# Stepwise edits to a minibinder against a Wolbachia leucine-rich repeat protein

The target was a leucine-rich repeat domain-containing protein from Wolbachia.

Target sequence: MRCQLKYLHSILTEGKVDFSEYVHNQALTISDINTKINVKELANFLQSKKDIKELNLINVEVDSKDIKELGKLTHLTSLTLRNNKLGFEGAGYIGQGNLPNLTLLEISNNHIGDIGFAFLIGSKRLPNLTLLNVENNNIVGVWRHHYGGDIALKNLT

Starting binder sequence: MDEEDKAYLRFIIREMVRSLIRKGLDPMDDDSIKYIKKILNRFGFKDLDFDEIKEIVEEILEEL

All structures and binding outcomes below were computed, with no experimental measurement behind them.

## Step 1: I12V

The predicted consequence of I12V was greatly weakened binding. In the starting design, Ile12 on the binder's first helix lay against the target's Ala118 and Phe119. With valine, the binder could not be placed reliably on the target. Valine is only one carbon smaller, which suggested that this hydrophobic patch needed a close fit. The starting design remained the incumbent.

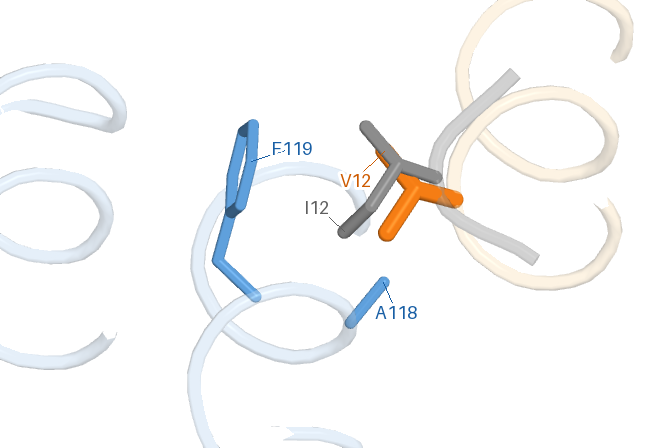
I12V beside target Ala118 and Phe119, with the old side chain in gray, the new one in orange and target residues in blue. Each close-up shows one of several predicted models, with close polar atoms joined by dashes; the text counts only contacts that most of the models share.

## Step 2: D2E+F43I

In the D2E+F43I variant, the binder's modelled hold on the target was far weaker. Binder Asp2, in a loop, had formed a salt bridge with target Lys124, while Phe43 on the binder's second helix had covered target Glu89, Gly92, Tyr93, Gln96 and Phe119. The variant gave no dependable complex. Since glutamate kept the charge, loss of the flat ring seemed the likelier cause, although neither edit was isolated. Both were dropped.

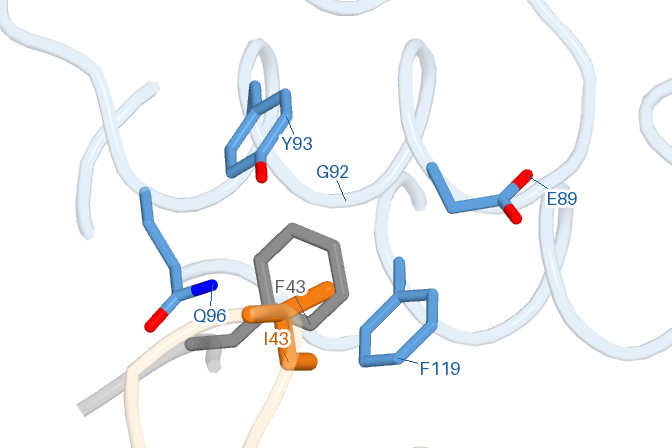
F43I with target Glu89, Gly92, Tyr93, Gln96 and Phe119.

## Step 3: Y8K

Were Y8K adopted, the target would be held far more weakly, according to the prediction. Tyr8 on the binder's first helix had hydrogen-bonded to target Gln96 and the backbone of Phe119, and rested against Phe119, Gly122 and Ser123. Lysine left the binding arrangement uncertain, plausibly because a flexible, charged chain could not replace a ring that both packed and hydrogen-bonded. The incumbent stood.

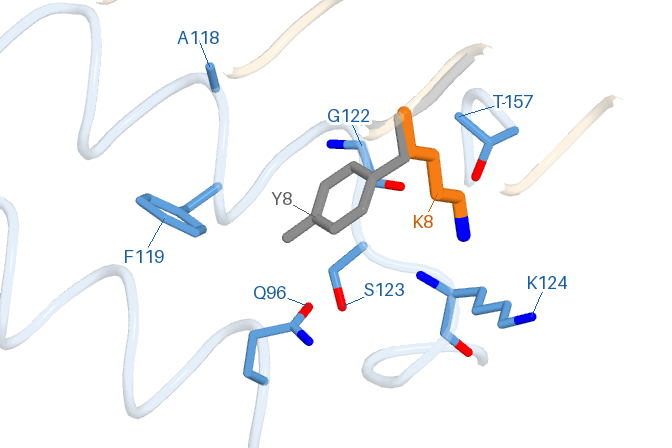
Y8K overlaid on the earlier design's pose, with target residues including Gln96, Phe119, Gly122 and Ser123.

## Step 4: E15S+M16I+I39L

Relative to the incumbent, E15S+M16I+I39L was predicted to strongly disfavor complex formation. On the binder's first helix, Ser15 removed a negative charge near target Asp114 and still touched Asp114 and Ile115, but no longer reached Ala118 or Trp143. Binder Ile16 kept the contact with target Ile115, and Leu39, on the second helix, kept that with target Phe88. These modest changes did not clearly explain so large a loss. None of the edits was kept.

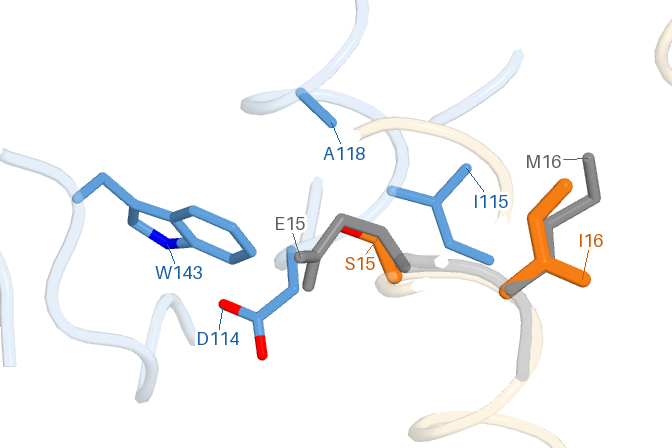
E15S+M16I with target Asp114, Ile115, Ala118 and Trp143.

## Step 5: Y8H+E15A+M16F

Once Y8H+E15A+M16F was introduced, the computed interaction strengthened. Binder His8 gave up tyrosine's hydrogen bond to target Gln96 but bonded to the backbone of both Ala118 and Phe119, staying against Gly122 and Ser123. Binder Ala15 touched target Asp114 and Ile115 without glutamate's like charge, and Phe16 took over methionine's contact with target Ile115.

Added backbone bonding and relief of repulsion were both plausible contributors, but they could not be separated. Alanine shed the same contacts as serine had, so those losses alone were unlikely to explain step 4. This variant became the incumbent.

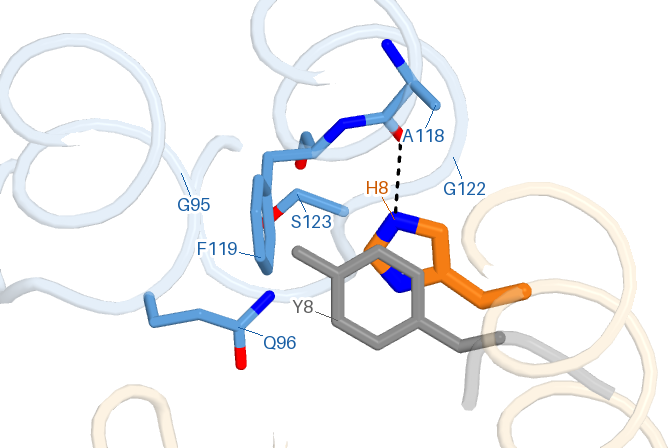
Y8H with target Gly95, Gln96, Ala118, Phe119, Gly122 and Ser123.

## Step 6: E4W+F11I+I12R

E4W+F11I+I12R, all on the first helix, resulted in much weaker predicted binding. Binder Trp4 lay against target Lys124, as glutamate had. Binder Ile11 kept phenylalanine's contact with target Trp143 but lost Ala118 and Ile121. Binder Arg12 stretched across target Ala118 and Phe119 to hydrogen-bond with the Gly122 backbone.

Elsewhere, binder Phe16 gained contact with target Phe119, while His8 lost its bond to the target's Ala118 backbone. Placing a charge on a hydrophobic patch may have cost more than the new contacts returned. The set was discarded.

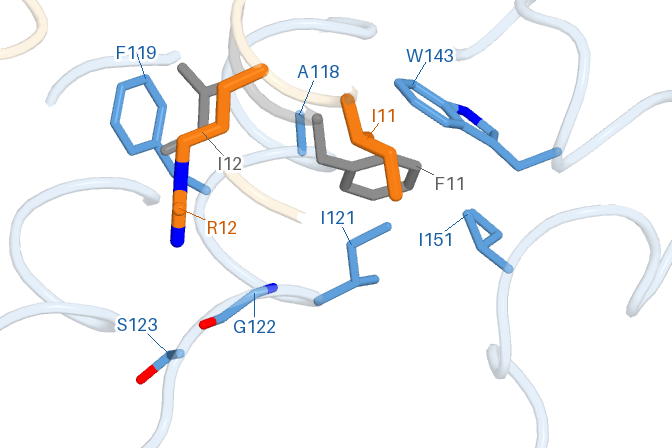
F11I+I12R with target residues including Ala118, Phe119, Ile121, Gly122 and Trp143.

## Step 7: F43H

With F43H adopted, the target was expected to be held more tightly. Binder His43 preserved ring packing against target Glu89, Gly92, Tyr93 and Phe119. It added hydrogen bonds to Glu89 and the Tyr93 backbone, and its own backbone bonded to target Gln96. Neighboring binder Arg42 also settled against Glu89 and Tyr93. This partly polar site apparently suited a ring capable of hydrogen bonding, and F43H joined the incumbent.

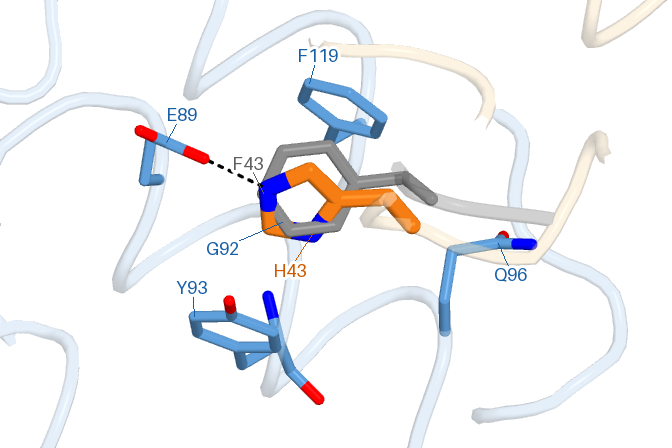
F43H with target Glu89, Gly92, Tyr93, Gln96 and Phe119.

## Step 8: D2S+L40M

In the D2S+L40M variant, the predicted hold on the target was weaker. Binder Ser2 only grazed target Lys124, where aspartate had made a salt bridge. On the binder's second helix, Met40 reached target Phe119, whereas leucine had made no lasting contact, and binder Ile39 also met Phe119. The extra packing may have failed to offset the lost charge pair. Neither edit was carried forward.

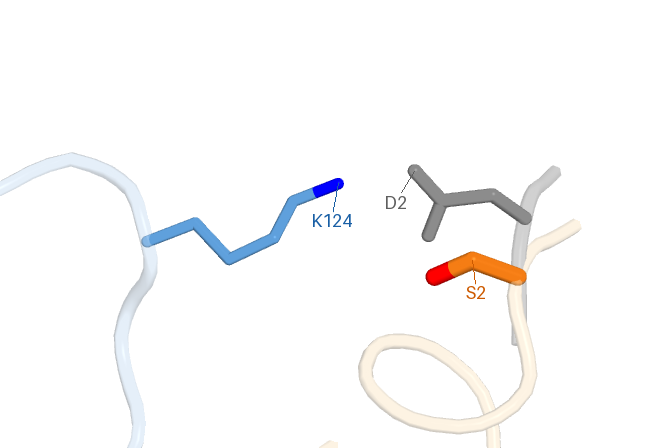
D2S beside target Lys124.

## Step 9: E4D+F11L

Relative to the incumbent, E4D+F11L appeared in the models to favor complex formation. The shorter binder Asp4 no longer rested on target Lys124. Binder Leu11 retained contact with target Ala118, Ile121 and Trp143 but not His146, which Phe11 had touched in the incumbent. Binder His43 also lost its bond to the target's Tyr93 backbone.

Because contacts were only lost, they did not explain the gain, though leucine may have fitted the hydrophobic patch more comfortably. Both edits entered the incumbent.

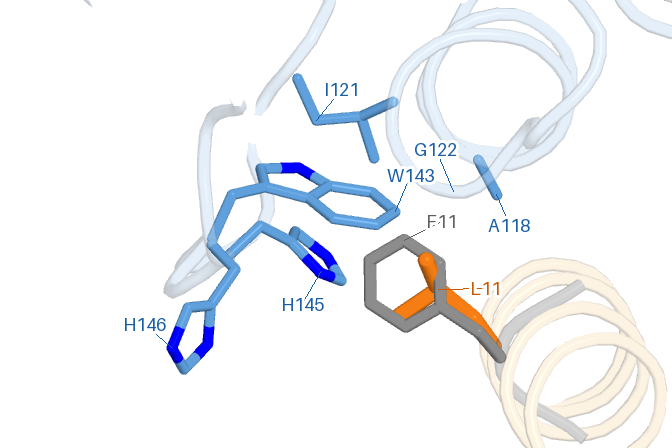
F11L with target residues including Ala118, Ile121, Trp143 and His146.

## Step 10: A15V+Y35Q

Once A15V+Y35Q was introduced, the modelled interaction weakened sharply. Binder Val15 added contacts with target Ala118 and Trp143, while Gln35 on the second helix lost tyrosine's faint contact with target Phe88. Binder Phe16 also came away from Phe88, which it had touched in the incumbent, although binder Ile39 gained target Phe119 and His43 regained its bond to the target's Tyr93 backbone.

Valine branches close to the backbone and suits helices less well than alanine, so it may have disturbed the fit, but Y35Q could also have been responsible. The incumbent was retained.

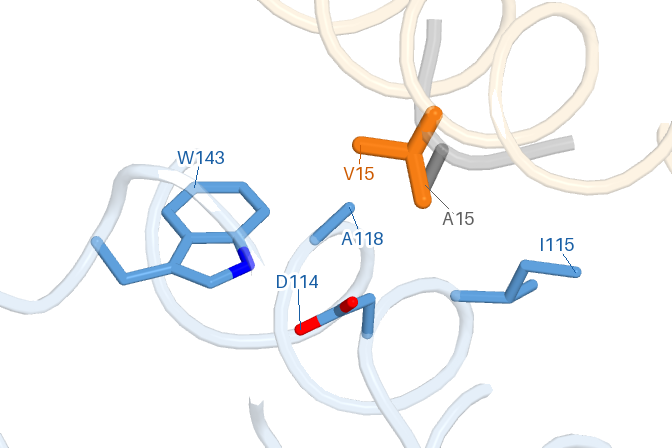
A15V with target Asp114, Ile115, Ala118 and Trp143.

## Step 11: L11A+Y35I

The computed consequence of L11A+Y35I was a large loss of binding. Binder Ala11 merely brushed target Ala118 and left Ile121 and Trp143, while binder Ile35 made no persistent contact. Binder His8 also stopped packing against target Phe119, and the His43 backbone lost its bond to target Gln96. Alanine was probably too small for leucine's site, though the loss of binder Tyr35 again confounded the result. Both edits were dropped.

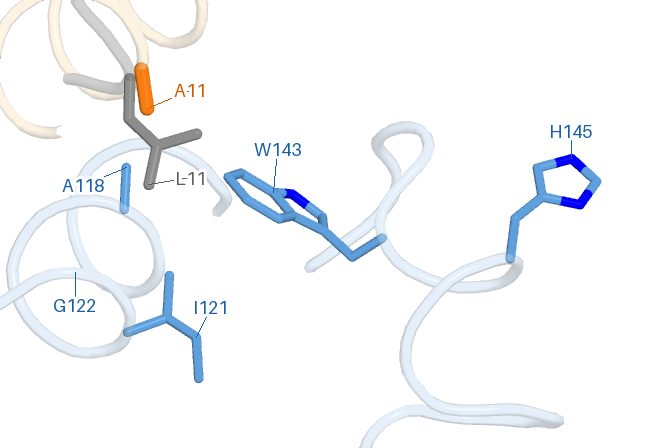
L11A with target Ala118, Ile121, Gly122, Trp143 and His145.

## Step 12: D2L+R22M+H43F

In the D2L+R22M+H43F variant, the binder's predicted hold was weaker. Binder Leu2 and first-helix Met22 forfeited salt bridges to target Lys124 and Asp114, respectively, and made no stable contacts in return. Binder Phe43 packed as histidine had but could not hydrogen-bond to target Glu89.

The salt bridges from binder Asp5 to target Lys124 and from binder Arg42 to target Glu89 also disappeared, although binder Asp4 now touched Lys124. Hydrophobic side chains seemed poor substitutes opposite these charged residues, and the incumbent stood.

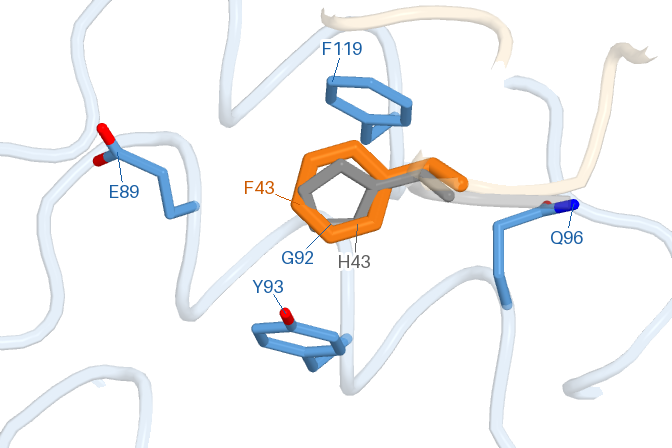
H43F with target Glu89, Gly92, Tyr93, Gln96 and Phe119.

## Step 13: I39L

Were I39L adopted, the target would be expected to be held more weakly. Binder Leu39 kept isoleucine's contact with target Phe88 and added Glu89, while binder Leu11 gained target His146. The contacts therefore did not account for the decline, which may have reflected a preference for isoleucine's shape. The edit, possibly also a contributor in step 4, was not kept.

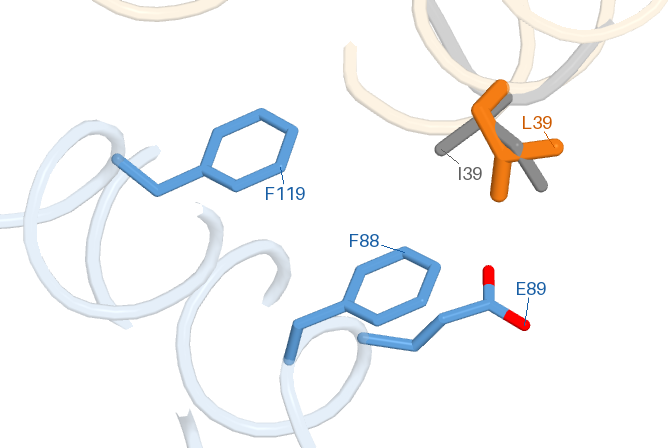
I39L with target Phe88, Glu89 and Phe119.

## Step 14: D2G+D5V+I12S

Compared with the incumbent, D2G+D5V+I12S was computed to heavily disfavor complex formation. The edits removed the binder aspartates that had paired with target Lys124 and replaced Ile12, which had covered target Ala118 and Phe119, with a small polar residue. No trustworthy bound structure emerged. The result agreed with the sensitivity of position 12 in step 1, but the lost charges may have contributed too. The set was discarded.

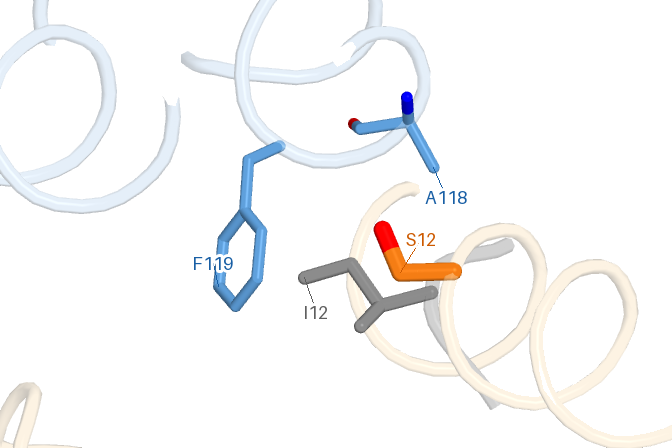
I12S overlaid on the earlier design's pose, beside target Ala118 and Phe119.

## Step 15: H8V+A15V

Once H8V+A15V was introduced, the predicted interaction weakened greatly. Binder His8 had hydrogen-bonded to the target backbone at Ala118 and Phe119, which a valine side chain cannot do, and binder Ala15 had sat against target Asp114 and Ile115. The variant could not be positioned with confidence. Since A15V had also featured in the loss at step 10, either edit might have been responsible, and neither was retained.

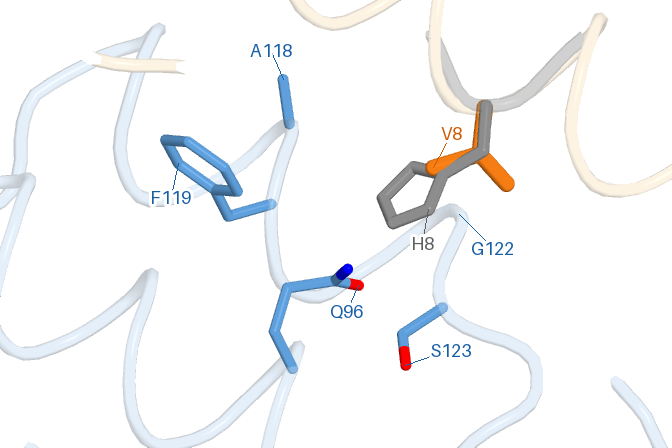
H8V overlaid on the earlier design's pose, with target Gln96, Ala118, Phe119, Gly122 and Ser123.

## Step 16: L11I

The modelled consequence of L11I was roughly preserved binding. Binder Ile11 stayed against target Ala118 and Trp143 and exchanged Ile121 for His146. The site appeared to accept either of these similarly sized hydrophobic residues, making F11I a less likely cause of the large loss in step 6. With no clear gain, the incumbent kept Leu11.

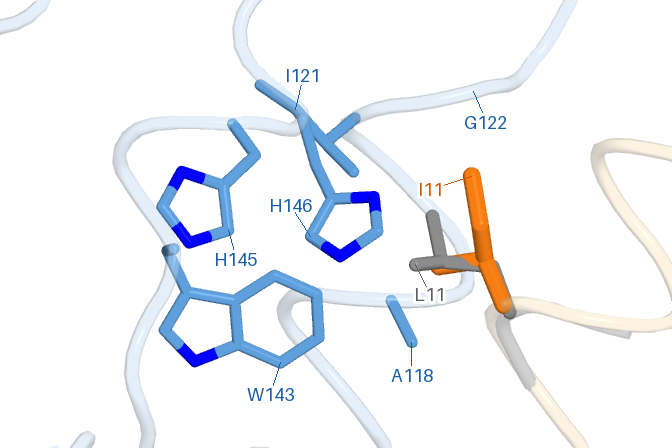
L11I with target residues including Ala118, Ile121, Trp143 and His146.

## Step 17: I39Q

In the I39Q variant, the computed hold on the target was weaker. Binder Gln39 still touched target Phe88, but binder Arg42 no longer packed against target Glu89 and Tyr93, and binder His43 bonded to the backbone of Glu89 instead of its side chain. As with leucine, touching Phe88 was not enough, suggesting that isoleucine's particular shape helped seat the second helix. The edit was dropped.

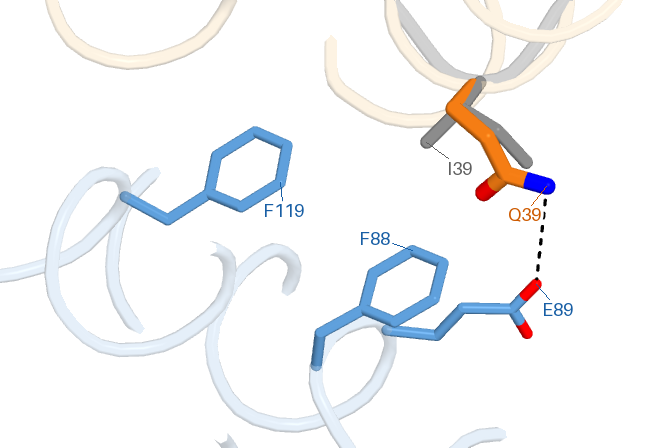
I39Q with target Phe88, Glu89 and Phe119.

## Final design: E4D+Y8H+F11L+E15A+M16F+F43H

The best design combined the edits from steps 5, 7 and 9. It was predicted to bind far better than the starting design, and its interface was modelled with confidence.

Final binder sequence: MDEDDKAHLRLIIRAFVRSLIRKGLDPMDDDSIKYIKKILNRHGFKDLDFDEIKEIVEEILEEL

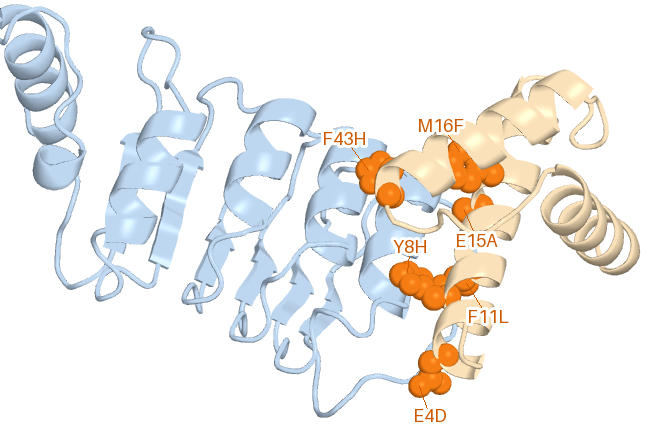
The whole final complex, with the target in pale blue, the binder in pale orange and side chains that differ from the start as orange spheres.

## What the predictions favored

On the binder's first helix, the predictions favored Ile12 against target Ala118 and Phe119, with leucine or isoleucine at position 11 facing target Ala118 and Trp143. A hydrogen-bonding ring at position 8, a small uncharged Ala15 beside target Asp114, and Phe16 against target Phe88 and Ile115 completed this face. The benefit of His8, Ala15 and Phe16 was seen only jointly.

On the second helix, they favored Ile39 against target Phe88 and the polar ring of His43 bonding to target Glu89. Around this core, the best design paired binder Asp2 and Asp5 with target Lys124, binder Arg22 with target Asp114, and binder Arg42 with target Glu89.

Single edits argued against valine at binder position 12, lysine at 8, and leucine or glutamine at 39. Combined edits argued, less decisively, against removing salt bridges, replacing Tyr35, losing the ring at 43, or placing alanine at 11, valine at 15 or a polar residue at 12. Several variants gained contacts yet were predicted to bind more weakly, so matching shape and polarity appeared to matter more than touching more of the target.